Designing a nanobody against a PqqD family protein

The surface this nanobody covers is a stretch of helices and adjoining loops on a PqqD family protein from Bacteroidota. All structures and binding outcomes here are computed, not measured.

Target sequence: MTGLKSVISHSPSVVTRKTGSEYVLVPIANNIADMNSVFTLNETGAFIWEQIDGKRNVEEIITELTKEYDIDITTAAADVMAFIEKMSKYLIIRE

Starting nanobody: QVQLQESGGGLVQAGGSLRLSCTTSGFTDDSYIISWFRQAPGEEREFVGAILVLSGYTDYADSVKGRFTISRDNAKNTFYLQMNSLKTEDTAVYYCARIGFENYRPEVDVWGQGTQVTVSS

The predicted pose of the binder on its target:
């Protein structure tokens, strides 16, 4: 169960391509890029993705979002948790 | 069973200070947020401030920034809201609440009963 003290890193099942101002994710299946499933992150999602570094826990990521966007802690928590749920197959979560 | 109980409300002159307490019971770890809300008569409940319990990081509504401080006691069973430089518009019932993260959804899972704060001019 993912909680505030869980540490999160990027899965090798996706690679990132920054194209101009877009943050593009390309899923990898069987060591082959799935170009039919490419998707982009909005600005907030891209920021959260960049805070996920295999060293920060969820609480630290929430703190960074609160600082960057001048939003309250509960709003930041909702955004981070929604992102983790949506992106869970592209993340490695450690208790 | 998880419970929160507020205390410390009362009548205070404008410019004065008051410290509210939120006593916790039944908590098993620090993976949650404690948040303070307030509600004046005829108004919607409004956010005052919150603490990420694990790290101690705090954040506040603009209307109370610099005047209100959230802290936790050394025994880790009580959260405080220190209210300084009180104004008449701070008059409200103050609630503490726990925000849990069941199913990736931060929602208030426990409310306190509330404590009245009245600031007289």
């Amino acid at each position: 169960m993912t909680g505030l003290k869980s540490v999160i890193s990027h899965s090798p099942s996706v690679v990132t391509r920054k194209t101009g101002s877009e943050y593009v994710l390309v899923p990898i299946a069987n060591n082959i890029a799935d170009m039919n499933s490419v998707f982009t992150l909005n600005e907030t999602g891209a920021f959260i993705w960049e805070q996920i570094d295999g060293k920060r826990n969820v609480e630290e990521i929430i703190t960074e979002l609160t600082k960057e966007y001048d939003i309250d802690i509960t709003t930041a928590a909702a955004d981070v948790m929604a992102f983790i749920e949506k992106m869970s197959k592209y993340l490695i979560i450690r208790e | 069973q998880v419970q929160l109980q507020e205390s410390g409300g009362g009548l205070v002159q404008a410019g004065g200070s008051l410290r509210l307490s939120c006593t916790t019971s039944g908590f098993t770890d620090d993976s949650y947020i404690i948040s303070w809300f307030r509600q004046a008569p005829g108004e919607e409940r409004e956010f005052v401030g919150a603490i990420l319990v694990l790290s101690g990081y705090t954040d506040y509504a603009d209307s109370v920034k610099g005047r209100f401080t959230i802290s936790r006691d050394n025994a880790k069973n009580t959260f405080y809201l220190q209210m300084n430089s009180l104004k008449t518009e701070d008059t409200a019932v103050y609630y503490c609440a726990r925000i849990g993260f069941e199913n990736y959804r931060p929602e208030v899972d426990v409310w306190g009963q509330g404590t009245q704060v009245t600031v007289s001019s």

Numbering is sequential along each chain, with no antibody scheme. Each trial changes the baseline, the best design so far.

1. Q: In Y32A+L52Y, the binder gives up Tyr32 in CDR1, which grazes target Leu4, and Leu52 in CDR2, which rests on target Glu59 and Ile73. If the baseline acquires both changes, which direction would binding move? A: Downward, by prediction, so the starting design stays. No reliable binding position emerges, and neither change can be blamed alone.

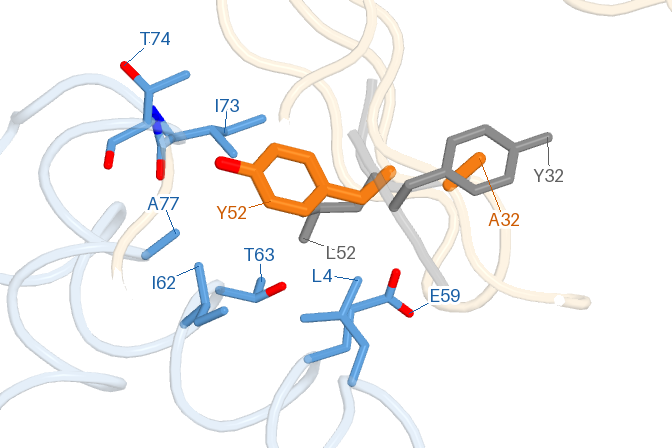
Y32A+L52Y laid onto the earlier design's pose near target Leu4, Glu59 and Ile73, with old side chains gray, new ones orange and target residues blue. Here and below, any dashes link polar atoms that lie close in one sampled model; some don't hold up in repeat predictions, and the text doesn't count them.

2. Q: Ser31 in CDR1 brushes target Leu4 and Lys5. Might S31D make this a weaker binder? A: Not weaker; it is predicted to be stronger, and becomes the baseline. Asp31 lies against target Gly3 and hydrogen-bonds to the Leu4 backbone, which may steady the target's N-terminal loop. Binder Val53 and Tyr104 also gain hydrogen bonds, to target Glu59 and Thr2 respectively.

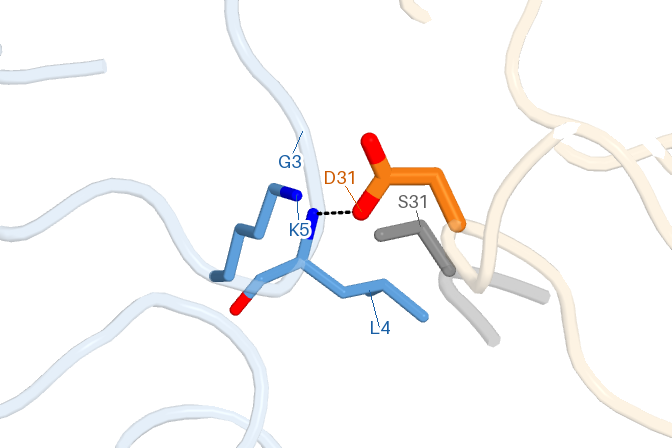
S31D beside target Gly3, Leu4 and Lys5.

3. Q: Ala50 in CDR2 sits against target Ile73. After A50I, does the nanobody bind more or less avidly? A: Far less avidly, the prediction says, and the change is dropped. The variant has no convincing placement. Isoleucine branches right beside the backbone and may be too rigidly bulky here.

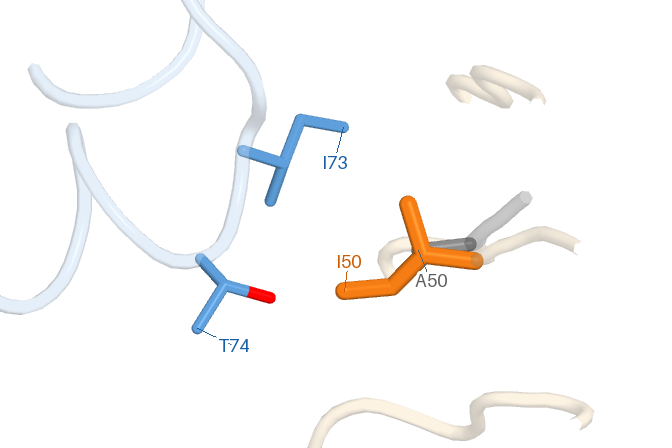
A50I with target Ile73 and Thr74.

4. Q: Asp59 in CDR2 also leans on target Ile73. Is D59W something we would regret ordering? A: Probably; predicted binding gets much worse, so Asp59 stays. The new contacts are uncertain, but a large indole ring plausibly crowds the interface.

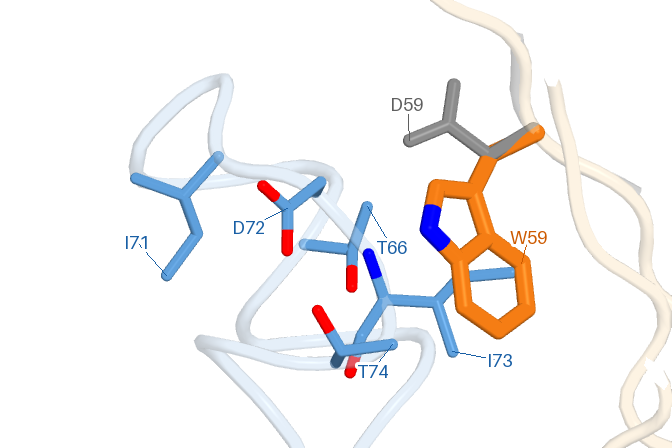
D59W laid onto the earlier design's pose, near target Thr66, Asp72 and Ile73.

5. Q: Suppose the baseline acquires A50V, a smaller addition where binder Ala50 meets target Ile73. Which way would binding move? A: Sharply downward, as computed, and alanine remains. No dependable complex emerges. Valine shares isoleucine's beta branch, which suggests that this shape fits poorly.

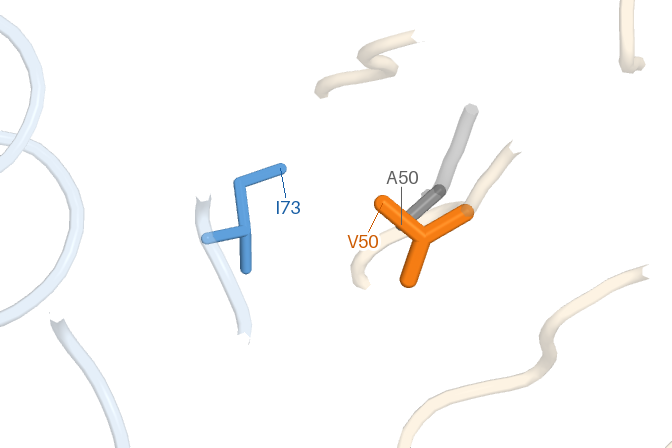
A50V next to target Ile73.

6. Q: Leu54 in CDR2 touches target Leu4, Lys5 and Glu59, and its backbone hydrogen-bonds to that glutamate. Can you tell whether L54Q weakens the binder? A: Yes, it is predicted to be weaker, and is set aside. Gln54 keeps the other contacts but leaves target Leu4, while binder Val53 loses its backbone hydrogen bond to target Glu59. The long amide apparently offers nothing in return.

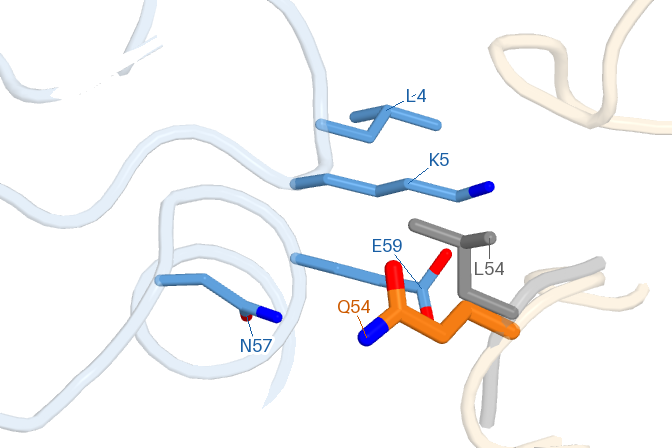
L54Q among target Leu4, Lys5, Asn57 and Glu59.

7. Q: Return to binder Ala50, against target Ile73. After A50Q, is binding more or less avid? A: Apparently neither; predicted binding is about the same, and the baseline stands. Gln50 still meets target Ile73 and hydrogen-bonds to Thr74. Binder Tyr57 gains a hydrogen bond to target Thr66, but binder Val53 loses its own, and binder Asp59 nears the like-charged target Asp72. Since a longer side chain fits, beta branching looks a likelier problem here than size.

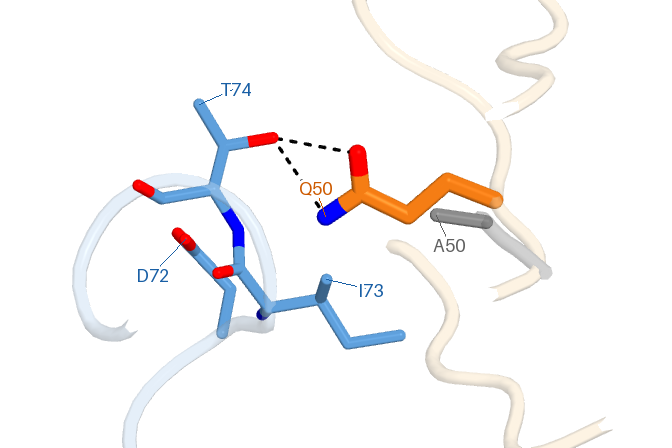
A50Q with target Asp72, Ile73 and Thr74.

8. Q: Ile33 in CDR1 presses against target Ile73. Would we regret ordering I33R? A: Probably; modelled binding falls steeply, and Ile33 is kept. The variant cannot be placed with confidence. Putting a long, charged side chain into a hydrophobic contact is likely costly.

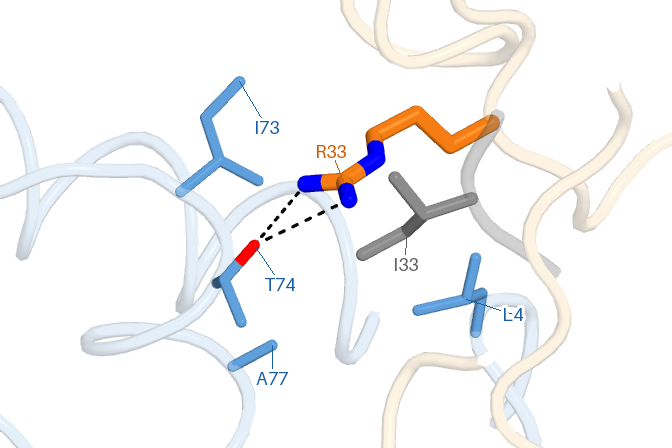
I33R near target Leu4, Ile73, Thr74 and Ala77.

9. Q: Binder Leu54 meets target Leu4, Lys5 and Glu59, while Tyr104 in CDR3 lies along target Met81, Ile84 and Glu85 and hydrogen-bonds to Thr2. If the baseline takes on L54V+Y104F, where does binding go? A: Far downward, in the prediction, and both are discarded. No trustworthy arrangement is found. Valine's branching or the missing tyrosine hydroxyl could be responsible, but this trial cannot separate them.

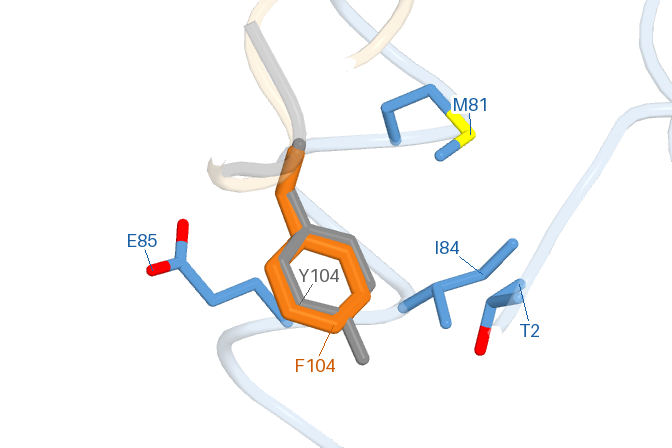
Y104F with target Thr2, Met81, Ile84 and Glu85.

10. Q: I33H puts a polar ring where binder Ile33 meets target Ile73. Would you say it makes a weaker binder? A: Yes, weaker by prediction, so it is not kept. His33 only skims target Ile73, and binder Ala50 loses touch with that residue, although binder Pro106 gains contact with target Ala77. Together with the arginine result, this suggests position 33 needs a hydrophobic side chain.

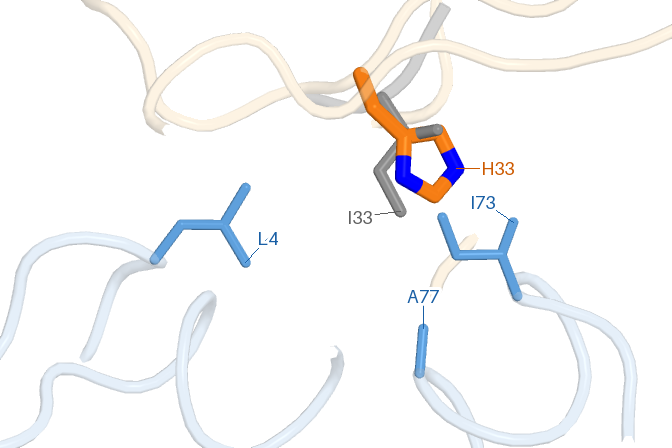
I33H beside target Leu4, Ile73 and Ala77.

11. Q: In CDR2, Leu54 contacts target Leu4, Lys5 and Glu59, and Thr58 scarcely reaches target Ile73. After L54N+T58P, does the nanobody bind more or less avidly? A: More avidly, as modelled, and both changes enter the baseline. Asn54 leaves target Leu4 but adds a side-chain hydrogen bond to Glu59, while Pro58 stays at the margin. Binder Tyr57 and Asp59 gain contact with target Lys67 and Asp72 respectively, and binder Ala50, Val53 and Tyr104 shed contacts. Asparagine may place its amide better than glutamine does, and proline may stiffen the backbone, but neither earns the credit alone.

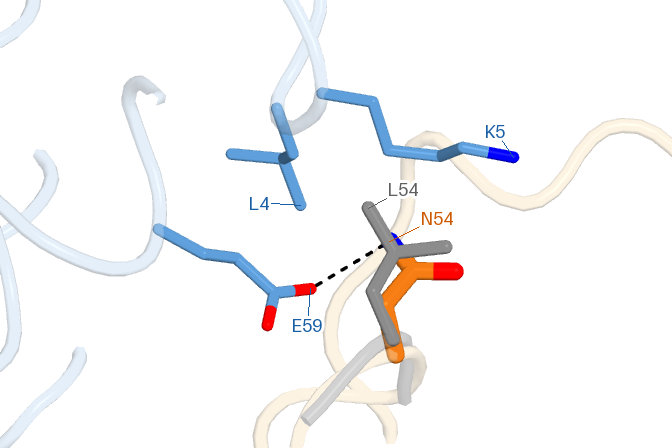
L54N with target Leu4, Lys5 and Glu59.

12. Q: Tyr57 in CDR2 spreads across target Thr63, Thr66, Lys67 and Ile73. Is Y57R an order we would regret? A: Probably; computed binding gets worse, and tyrosine stays. Arg57 hydrogen-bonds to target Thr66, but leaves Ile73 and brings its positive charge near Lys67. Repulsion and lost hydrophobic contact probably outweigh the new bond.

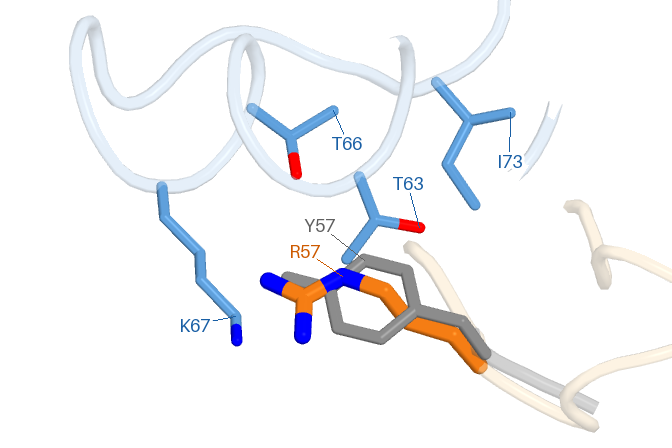
Y57R among target Thr63, Thr66, Lys67 and Ile73.

13. Q: Val53 in CDR2 now makes only glancing contact with target Glu59. Were the baseline to acquire V53L, which direction would binding move? A: Steeply downward, by prediction, so valine remains. Leu53 touches that glutamate just as lightly, while binder Asp31 gains contact with target Leu4 and a hydrogen bond to the Lys5 backbone. The contacts do not explain the loss.

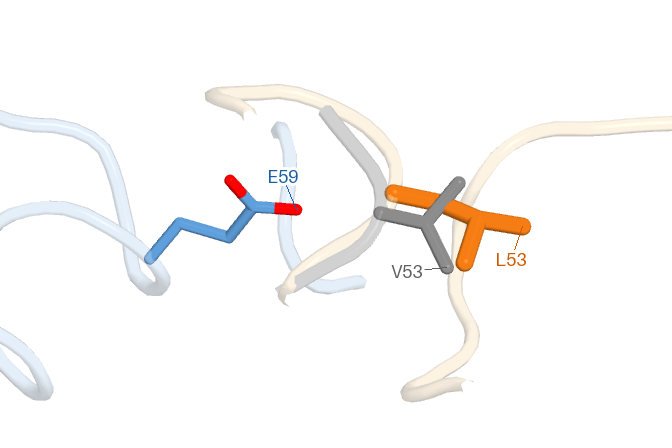
V53L near target Glu59.

14. Q: Binder Asn54 rests on target Lys5 and hydrogen-bonds to Glu59, and binder Pro58 grazes target Ile73. Might N54L+P58K weaken the binder? A: Yes, it is predicted to be much weaker, and the baseline holds. Leu54 regains target Leu4 but lacks the side-chain bond to Glu59, and Lys58 remains peripheral. Renewed contacts from binder Phe47, Ala50 and Tyr104 do not compensate. The cost may lie in the lost amide, the swap of proline for lysine, or both.

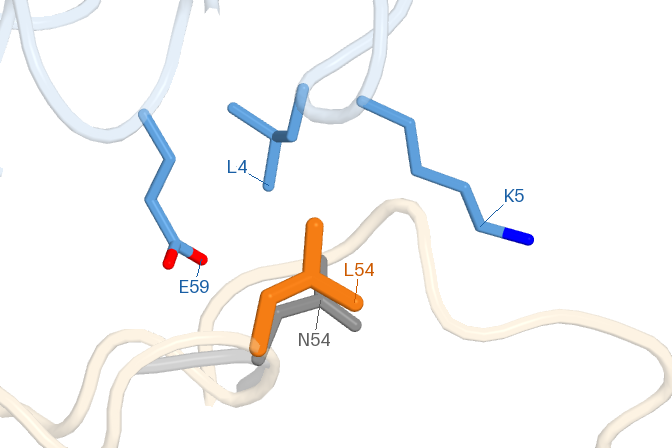
N54L beside target Leu4, Lys5 and Glu59.

15. Q: Glu102 in CDR3 just brushes target Met1. After E102V, is the target bound more or less avidly? A: More avidly, the prediction suggests, and this becomes the baseline. Val102 has no lasting contact with the target, but binder Leu52 now reaches target Ile62, and binder Pro106 meets target Thr74. The benefit seems indirect, perhaps from reshaping CDR3 or removing a negative charge near an acidic target.

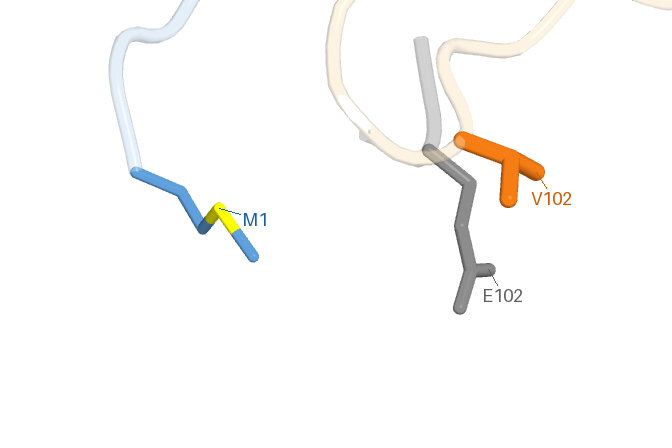
E102V with target Met1.

16. Q: Binder Asn54 lies against target Lys5 and bonds to Glu59 through both backbone and side chain. Would we regret ordering N54K? A: Probably; expected binding gets far worse, so asparagine stays. No credible bound arrangement appears. Lysine could in principle pair with the glutamate, but it may be too long, or be repelled by target Lys5.

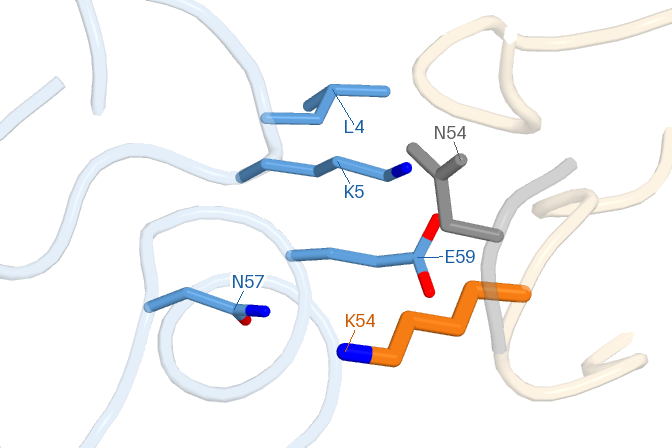
N54K among target Leu4, Lys5, Asn57 and Glu59.

The best design carries S31D+L54N+T58P+E102V. It is predicted to bind far better than the start, with moderate confidence in its modelled interface.

Final sequence: QVQLQESGGGLVQAGGSLRLSCTTSGFTDDDYIISWFRQAPGEEREFVGAILVNSGYPDYADSVKGRFTISRDNAKNTFYLQMNSLKTEDTAVYYCARIGFVNYRPEVDVWGQGTQVTVSS

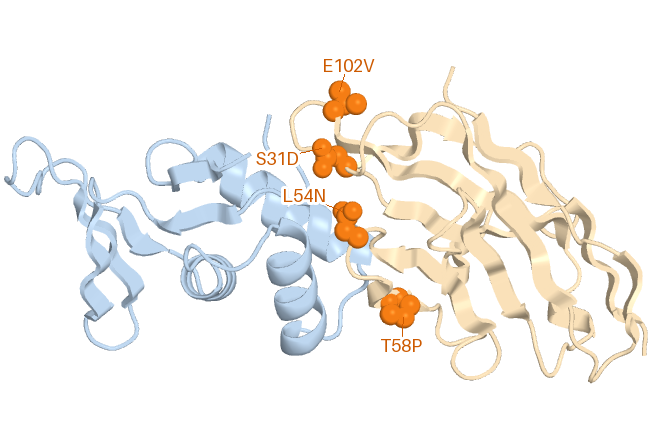
The whole final complex, with the target pale blue, the binder pale orange and the side chains of S31D+L54N+T58P+E102V as orange spheres.

What does this target want from a binder? The predictions favor hydrophobic and aromatic cover for target Ile73, supplied by binder Ile33, Leu52 and Tyr57. They favor short polar side chains, binder Asn54 and Ser55, to hydrogen-bond with target Glu59, though Asn54's gain is seen only alongside Pro58. Acidic residues suit the target's N-terminal loop, where binder Asp31 bonds to the backbone and binder Asp30 forms a salt bridge with target Lys5. In CDR3, the rings of Phe101, Tyr104 and Pro106 cover the target helix from Thr74 to Glu85, and valine is preferred to glutamate at binder position 102.

On the binder, the predictions argue against beta branching at 50, arginine or histidine at 33, leucine at 53, glutamine or lysine at 54, arginine at 57 and tryptophan at 59.